# A minibinder against the strand edge and adjoining surface of a Nonomuraea enzyme

The surface under review is the edge of a β-sheet near the start of the target chain, together with a neighbouring hydrophobic patch bordered by polar and charged loops. It belongs to methylthioribose-1-phosphate isomerase/methylthioribulose-1-phosphate dehydratase from Nonomuraea, and the sequence used may be one domain of that protein.

Target sequence: MDAVLIGADRIAANGDTANKIGSYALALGAERAGVPFVVVAPESTIDPGTPTGGHIEIEDRGAGEIVSIRGVRVAPEGTDAINPAFDVTPRDLITAIVTESRVIRP

Starting minibinder, 68 residues: DDDDDDDDLEALRAFLTREGDRYRVRLDIGGREFDIESSSLDELLMKLARVIIENVDDDVRIFIIFRQ

The predicted pose of the binder on its target:
Amino acid sequence: MDAVLIGADRIAANGDTANKIGSYALALGAERAGVPFVVVAPESTIDPGTPTGGHIEIEDRGAGEIVSIRGVRVAPEGTDAINPAFDVTPRDLITAIVTESRVIRP
Amino acid sequence: DDDDDDDDLEALRAFLTREGDRYRVRLDIGGREFDIESSSLDELLMKLARVIIENVDDDVRIFIIFRQ
Repeated sequence: MDAVLIGADRIAANGDTANKIGSYALALGAERAGVPFVVVAPESTIDPGTPTGGHIEIEDRGAGEIVSIRGVRVAPEGTDAINPAFDVTPRDLITAIVTESRVIRP
Repeated sequence: DDDDDDDDLEALRAFLTREGDRYRVRLDIGGREFDIESSSLDELLMKLARVIIENVDDDVRIFIIFRQ
């Protein structure tokens, strides 16, 4: 039996999980393939003050991070950057969230 | 030449087997081998999580392929 495991940057109280951009697509692929999708993260990644994934502020890394690499501008001046560092996977695609202390089945 | 192009992403492979009533996972992280077992799947998963948290950079996406 195969499974997919990812890390997490923040986990809402209901289990919705923010992780590196592309994680949601991977969760959809795991569901289609019929394989478990498991989040592994420290207990401190779970934020009980954030009720759902909709309440997770998806930090735009700012135009500065995207339009400049190593101090060199790589995008046109005046670009409005929409570059989320991570996306949110809803809990119904998550088989389990495993920390060093417990297993959560959201 | 460095390997900071397409090979910057680390992928972990772990092998989960079920041996009767016991679950076992073997994995290699950076050349270090880990062999974890338990009669409880949840306990096994927590042990696996501890190994990953202690040994893998938070920036790495982790893909684990289990064999039956």

The starting binder meets this surface with its second helix and fourth strand. Along the helix, binder residues D42, L45, M46, A49 and R50 cover the target's stretch from V98 to R105, while binder I52 and I53 rest on target V40, A41 and P42. On the strand, binder R61 lies against target K20 and binder F66 against target D2.

Every structure and every effect on binding described here is computed, not measured. Each design is made from the best one so far, the current lead, and compared with it. All changes are to the binder.

## The helix face and the start of the strand

The first design is M46->R/Q68->Y, and the predicted call is reduced binding. Binder M46 lies against target S101 and R102, whereas the arginine shifts to target R102 and V103. Binder position 68 has no lasting contact in either form, and binder F66 loses target D2. Placing one positive side chain beside another may be the cost, though the two changes are not tested apart. The starting design remains the lead.

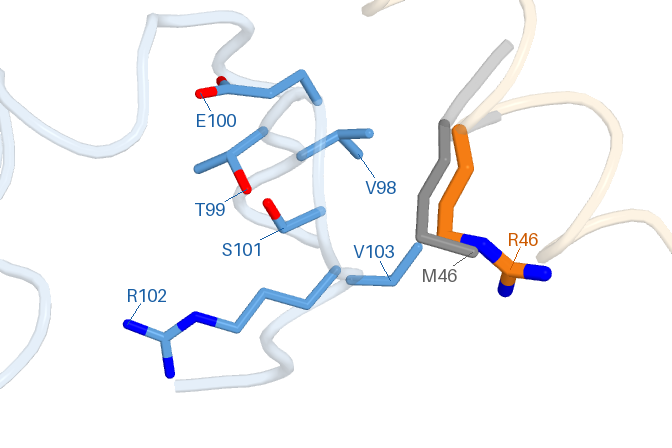
Binder M46->R, with the old side chain in gray, the new one in orange and target residues, including S101, R102 and V103, in blue. Here and below, any dashes link polar atoms that lie close in one sampled model; the text follows the consensus of the predictions, so the two can differ.

As for R61->T, the binder is predicted to end up binding better. The long arginine leans on target K20, while threonine only grazes target V4, L5, I6 and L26. The gains appear nearby: binder D59 takes up the contact with target K20, and binder I64 settles against target A3 with a hydrogen bond between their backbones. Removing a bulky positive group beside a lysine plausibly lets the strand seat against the sheet edge. This design becomes the lead.

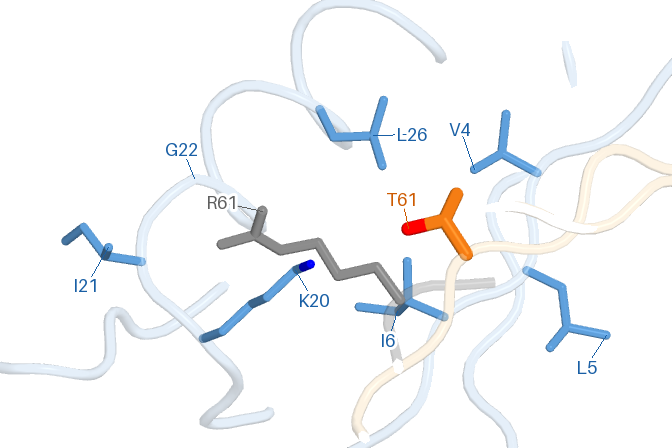
Binder R61->T beside target V4, L5, I6, K20 and L26.

For D42->V against this target, the prediction is strongly unfavorable. Valine still touches target V103 but cannot replace the aspartate's salt bridge to target R105. Binder D59 also loses target K20, and binder I64 no longer nestles against target A3. The charge pair probably anchors this end of the helix, and the lead keeps D42.

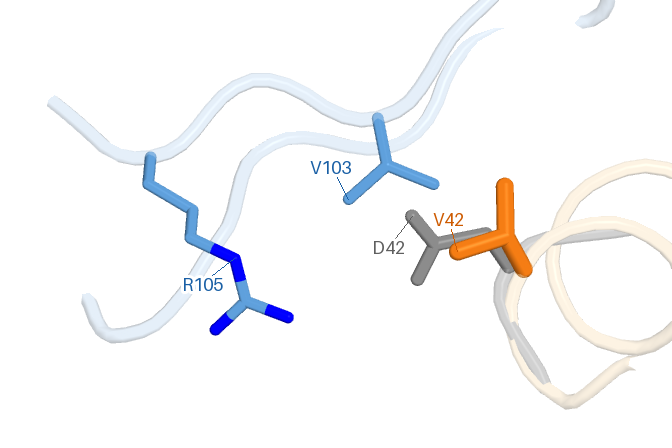
Binder D42->V with target V103 and R105.

I'd call A49->P a heavy loser for predicted binding. Binder A49 sits against target V98, and with proline there the binder has no reliable placement on the target, so there are no new contacts to read. Proline lacks the backbone NH that a helix needs and likely distorts the middle of the binding face. The change is dropped.

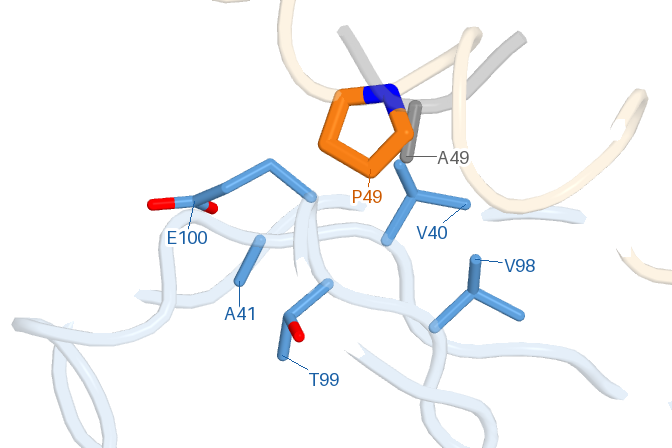
Binder A49->P near target V40, A41, V98 and T99.

M46->I/F66->Y, applied to the current lead, yields what is predicted to be a tighter binder. Isoleucine keeps methionine's contacts with target S101 and R102 and adds target E100 and V103, suggesting that a compact, branched side chain fits this turn well. At binder position 66, phenylalanine touches target M1 and D2, while tyrosine stays on M1 and forms a backbone hydrogen bond with it. Either change could supply the gain, and both are carried forward.

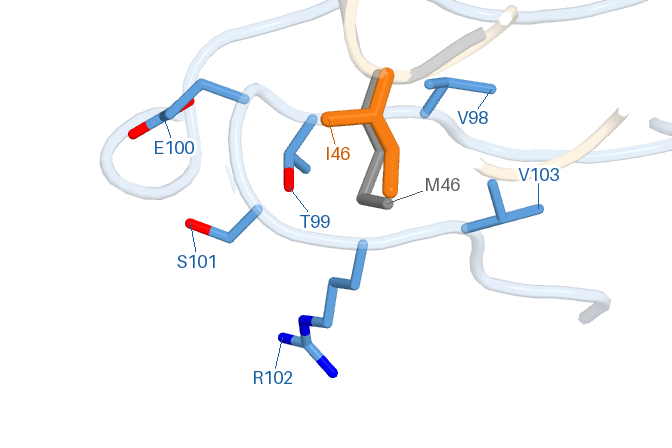
Binder M46->I against the target segment from V98 to V103.

## The sheet edge and the middle of the helix

Next comes I62->E, with a predicted call of reduced binding. The backbone of binder I62 pairs with target L5, but the glutamate touches target L26 instead. Binder F63 now pairs with target L5, and binder I65 replaces I64 opposite target A3, so the strand has slipped by one residue. Binder F63 also loses target V4, and binder D59 loses target K20. A charge in these hydrophobic surroundings may force the slip. The lead keeps I62.

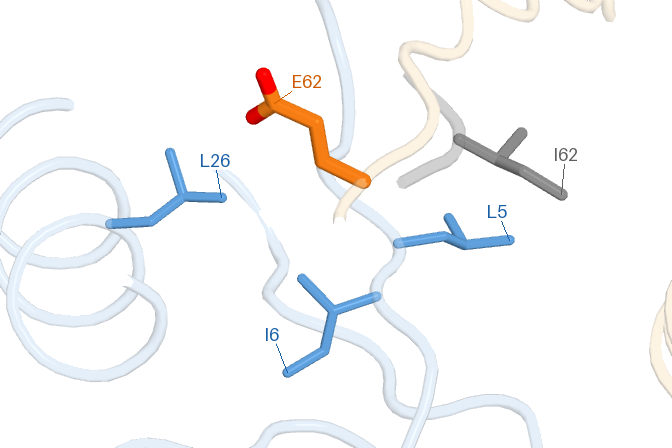
Binder I62->E near target L5, I6 and L26, with the old binder laid onto the new pose.

As for L48->I/A49->V/I62->A, the modelled binder ends up binding far worse. Binder position 48 loses its faint touch on target L5. Valine at 49 reaches target V40, T99 and E100 as well as V98, while alanine at 62 gives up the backbone bond to target L5. Binder I52 and I53 lose target V40 and A41 respectively, although I53 gains target E100. Valine may wedge the helix outward as alanine loosens the strand, but their shares cannot be separated. None is kept.

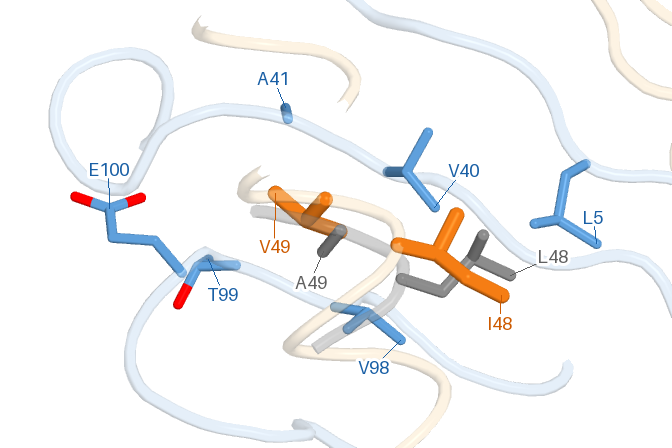
Binder A49->V and L48->I among target L5, V40, V98, T99 and E100.

## The loop before the strand and the start of the helix

For D59->N against this target, the prediction is essentially no effect. Binder D59 rests on target K20 but also lies near the like charge of target D9. Asparagine instead hydrogen-bonds to target D9, N19 and the backbone of A8. The new bonds and relieved repulsion may simply offset the loss of an acid beside the lysine. The lead retains D59.

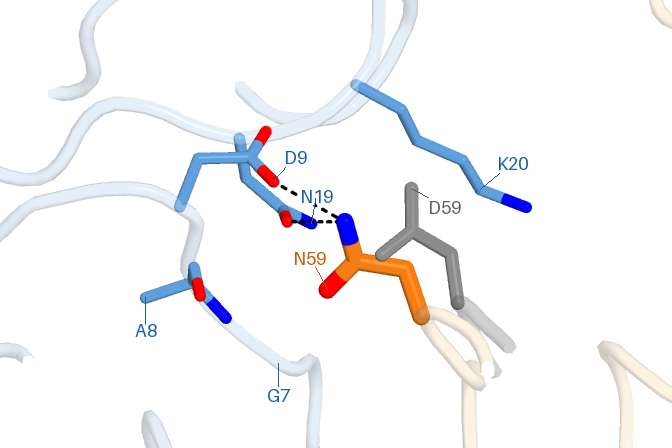
Binder D59->N with target A8, D9, N19 and K20.

I'd call D58->P a winner for predicted binding. The aspartate has no persistent partner, and proline only brushes target G7 and N19, so direct contacts explain little. Proline restricts the backbone and may hold this loop in a shape that delivers the strand to the target. This design becomes the lead.

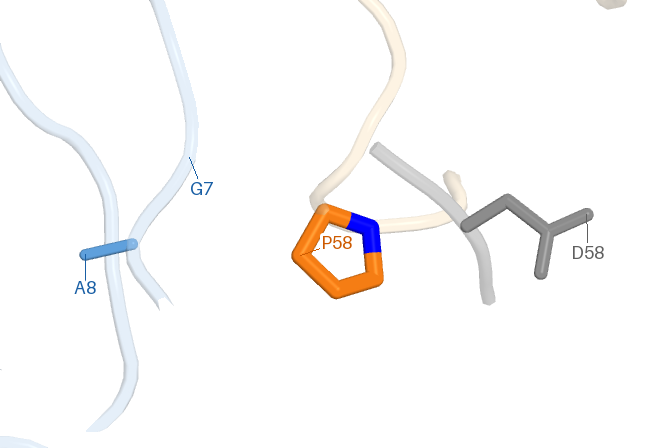
Binder D58->P near target G7 and A8, with the old binder laid onto the new pose.

D42->W, applied to that lead, yields a much looser binder in the prediction. Tryptophan keeps the contact with target V103 and forfeits the salt bridge to target R105, just as valine does. With both a small and a large hydrophobic residue faring badly, the negative charge is the likely requirement. Binder D42 stays.

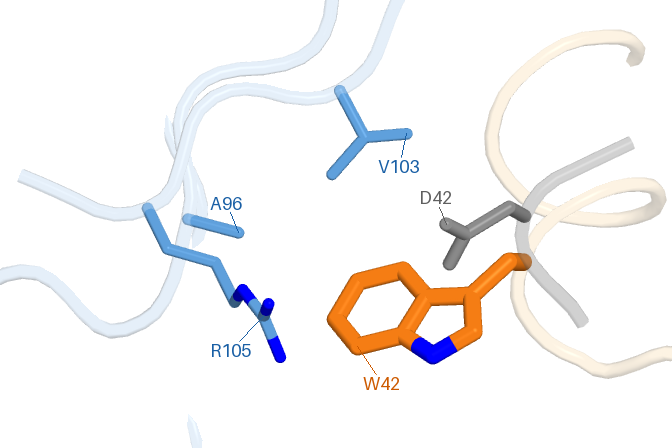
Binder D42->W beside target A96, V103 and R105.

Turning to I46->F, the predicted call is sharply reduced binding. The ring keeps target S101, R102 and V103 but loses E100. Nearby, binder D42 comes off target V103, and binder L45 comes off target V98 and V103. New contacts from binder I53 to target V40 and binder T61 to target L26 do not compensate. Phenylalanine seems too bulky to let this end of the helix lie flat, and it is not kept.

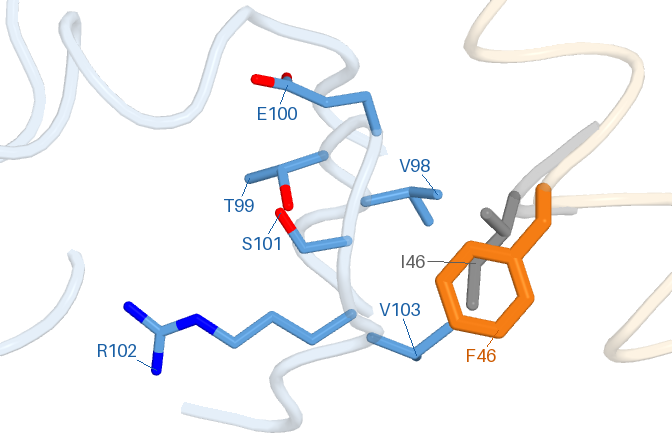
Binder I46->F against the target segment from V98 to V103.

As for P58->N, the binder is expected to bind worse. Proline's light touch on target G7 and N19 disappears, asparagine finds no stable partner, and a backbone hydrogen bond linking binder D59 to target K20 is lost. This fits the idea that proline works by positioning its neighbours, and it stays in the lead.

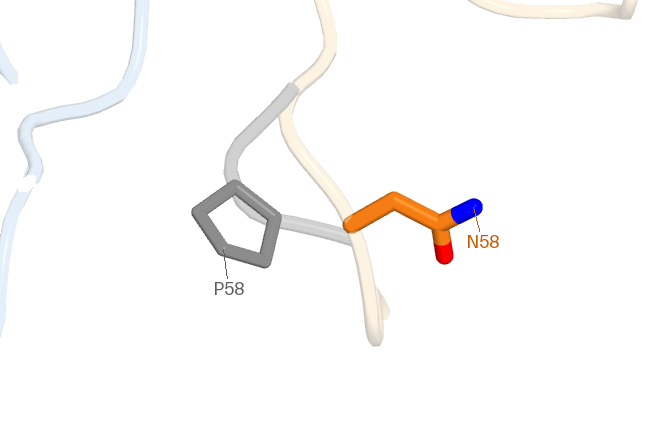
Binder P58->N, with the old binder laid onto the new pose and no target residue close enough to draw.

## The hydrophobic patch and the binder's loops

For L16->Q/I46->H/I64->M against this target, the prediction is strongly unfavorable. No dependable arrangement of the complex emerges. In the lead, binder I46 covers target E100 through V103, and binder I64 lies on target A3 and L5. Binder L16, in the first strand, makes no lasting target contact, so glutamine there might act through the binder's own fold. Any of the three could be responsible, and all are dropped.

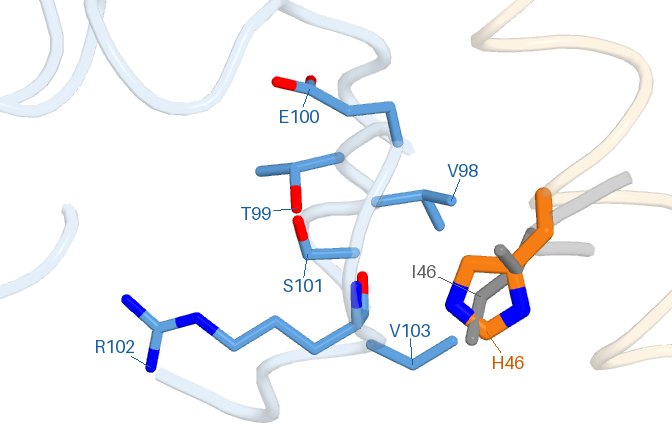
Binder I46->H with target residues V98 through V103.

I'd call G30->A/L45->F/N55->Y a predicted winner. Binder L45 touches target V98 and V103, whereas phenylalanine spans target V98 and L5, linking the patch under the helix to the sheet edge. Binder positions 30 and 55 have no sustained target contact before or after. The aromatic bridge is the most visible explanation, but the other changes could help through the binder's structure. All three enter the lead.

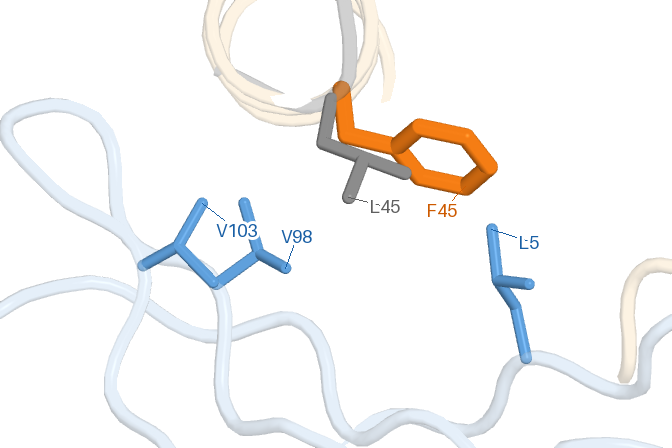
Binder L45->F among target L5, V98 and V103.

P58->V, applied to the new lead, yields a far looser predicted binder. Valine skims target G7 and A8 where proline skims G7 and N19. The larger differences are remote: binder F45 loses target L5, binder I53 loses target E100, and binder Y66 loses its backbone hydrogen bond with target D2. An altered loop shape may shift both helix and strand, and hydrophobicity alone seems no substitute for proline, which stays.

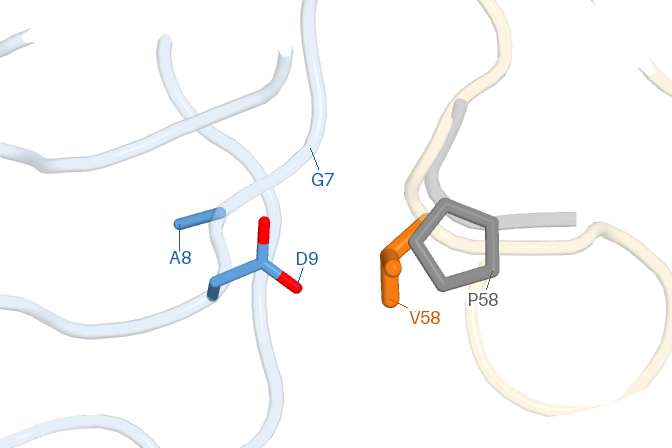
Binder P58->V near target G7, A8 and D9.

With I46->S, the predicted call is greatly reduced binding. In this lead, isoleucine presses on target S101, R102 and V103. Serine scarcely reaches target V98 and V103, and binder F45 again loses target L5. Taken with the phenylalanine result, this suggests a site that wants a hydrophobic side chain of intermediate size. The lead keeps I46.

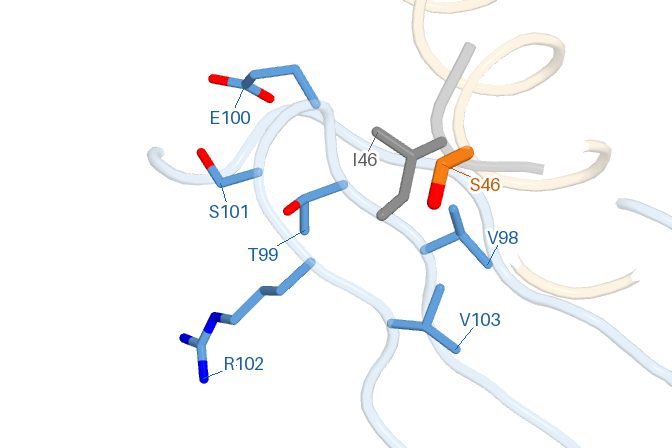
Binder I46->S facing the target segment from V98 to V103.

## The far ends of the helix and strand

As for I53->K/Y66->F, the binder is predicted to bind far worse, and its position on the target becomes uncertain. In the lead, binder I53 sits against target A41, P42 and E100, while binder Y66 touches target M1 and has a backbone hydrogen bond with target D2. Phenylalanine at 66 is compatible with the complex in earlier designs, so suspicion falls on putting lysine into a largely nonpolar site, though that is not isolated. Neither change is kept.

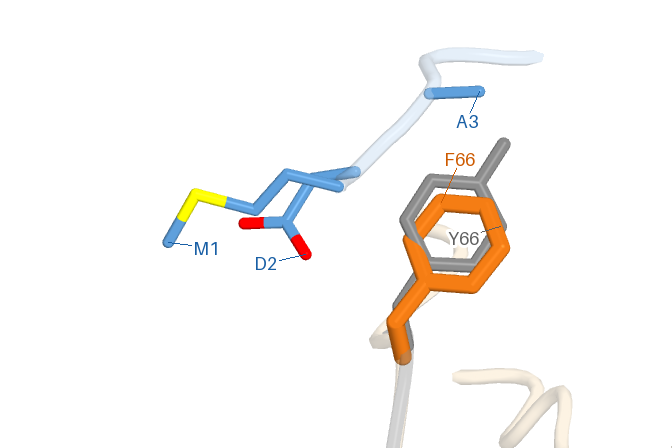
Binder Y66->F beside target M1, D2 and A3, with the variant laid onto the earlier design's pose.

For I53->V/V60->F/Y66->H against this target, the computed verdict is strongly unfavorable. Valine at 53 holds target A41 and P42 but no longer reaches E100. Histidine at 66 touches target D2, without tyrosine's backbone bond or its contact with target M1. Binder position 60 goes from grazing target L5 to lying across target L5, I6, G7 and V40, with a backbone bond to G7. The added contacts do not rescue the design, and the ring may itself crowd the site. The lead is unchanged.

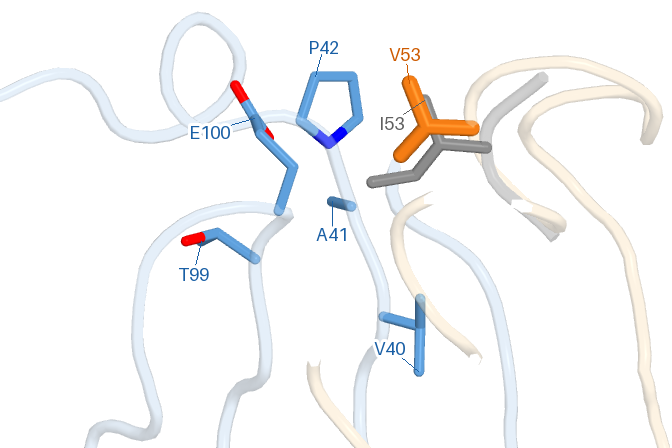
Binder I53->V near target A41, P42 and E100.

I53->R/I64->L, applied to the current lead, yields a looser binder in the prediction. Arginine keeps target P42 and forms a salt bridge with target E100, but leaves target A41. Leucine at 64 keeps target A3 and adds a backbone bond with target D2, yet loses target L5. Binder F45 also loses L5, although binder I62 now leans on it and binder I46 gains target E100. The new polar bonds apparently do not repay the disturbed hydrophobic fit, and both changes are dropped.

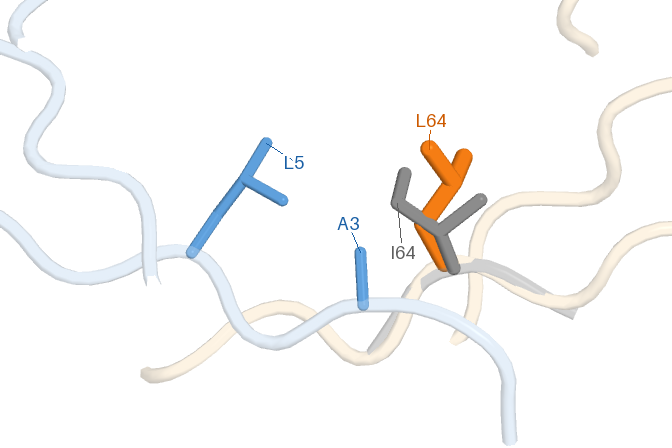
Binder I64->L with target A3 and L5.

## The whole interface

The best design is the lead that emerges from G30->A/L45->F/N55->Y, which also carries R61->T, M46->I/F66->Y and D58->P. It is predicted to bind far better than the start, and its interface is modelled with confidence.

Final sequence: DDDDDDDDLEALRAFLTREGDRYRVRLDIAGREFDIESSSLDELFIKLARVIIEYVDPDVTIFIIYRQ

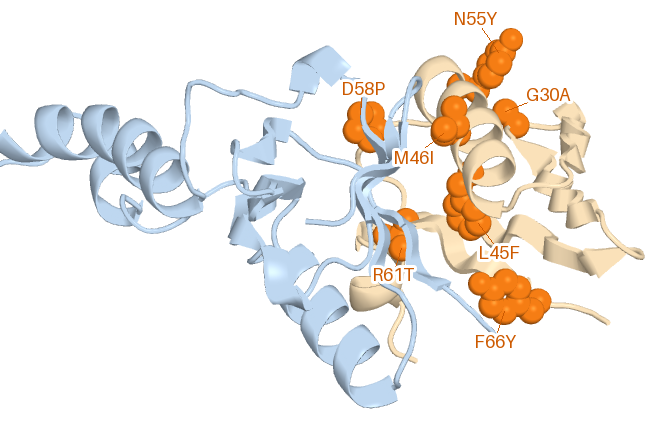
The final complex, with the target in pale blue, the binder in pale orange and side chains that differ from the start as orange spheres.

On the helix, the predictions favor an acid at binder position 42 to meet target R105, followed by a closely fitted hydrophobic face. In the best design, binder F45 spans target L5 and V98, binder I46 fills the space by target S101 to V103, and the small binder A49 sits over target V98. Binder I52 and I53 cover target V40 to P42, and binder R50 hydrogen-bonds to the backbone of target E100. Positions 50 and 52 are untested, and the preferences at 45 and 53 rest on combined changes.

Along the sheet edge, the predictions favor a strand held in register, with binder I62 and I64 pairing with target L5 and A3, binder F63 on target V4 and binder Y66 on target M1. Leading into that strand, they favor proline at 58 and threonine over arginine at 61, while 59 accepts aspartate or asparagine.

They argue against hydrophobic replacements at binder position 42, a bulky ring or a small polar residue at 46, proline at 49, an acid at 62 and, less certainly, a positive charge at 53. Extra contacts are a poor guide on this surface when they come at the cost of the helix's fit or the strand's pairing.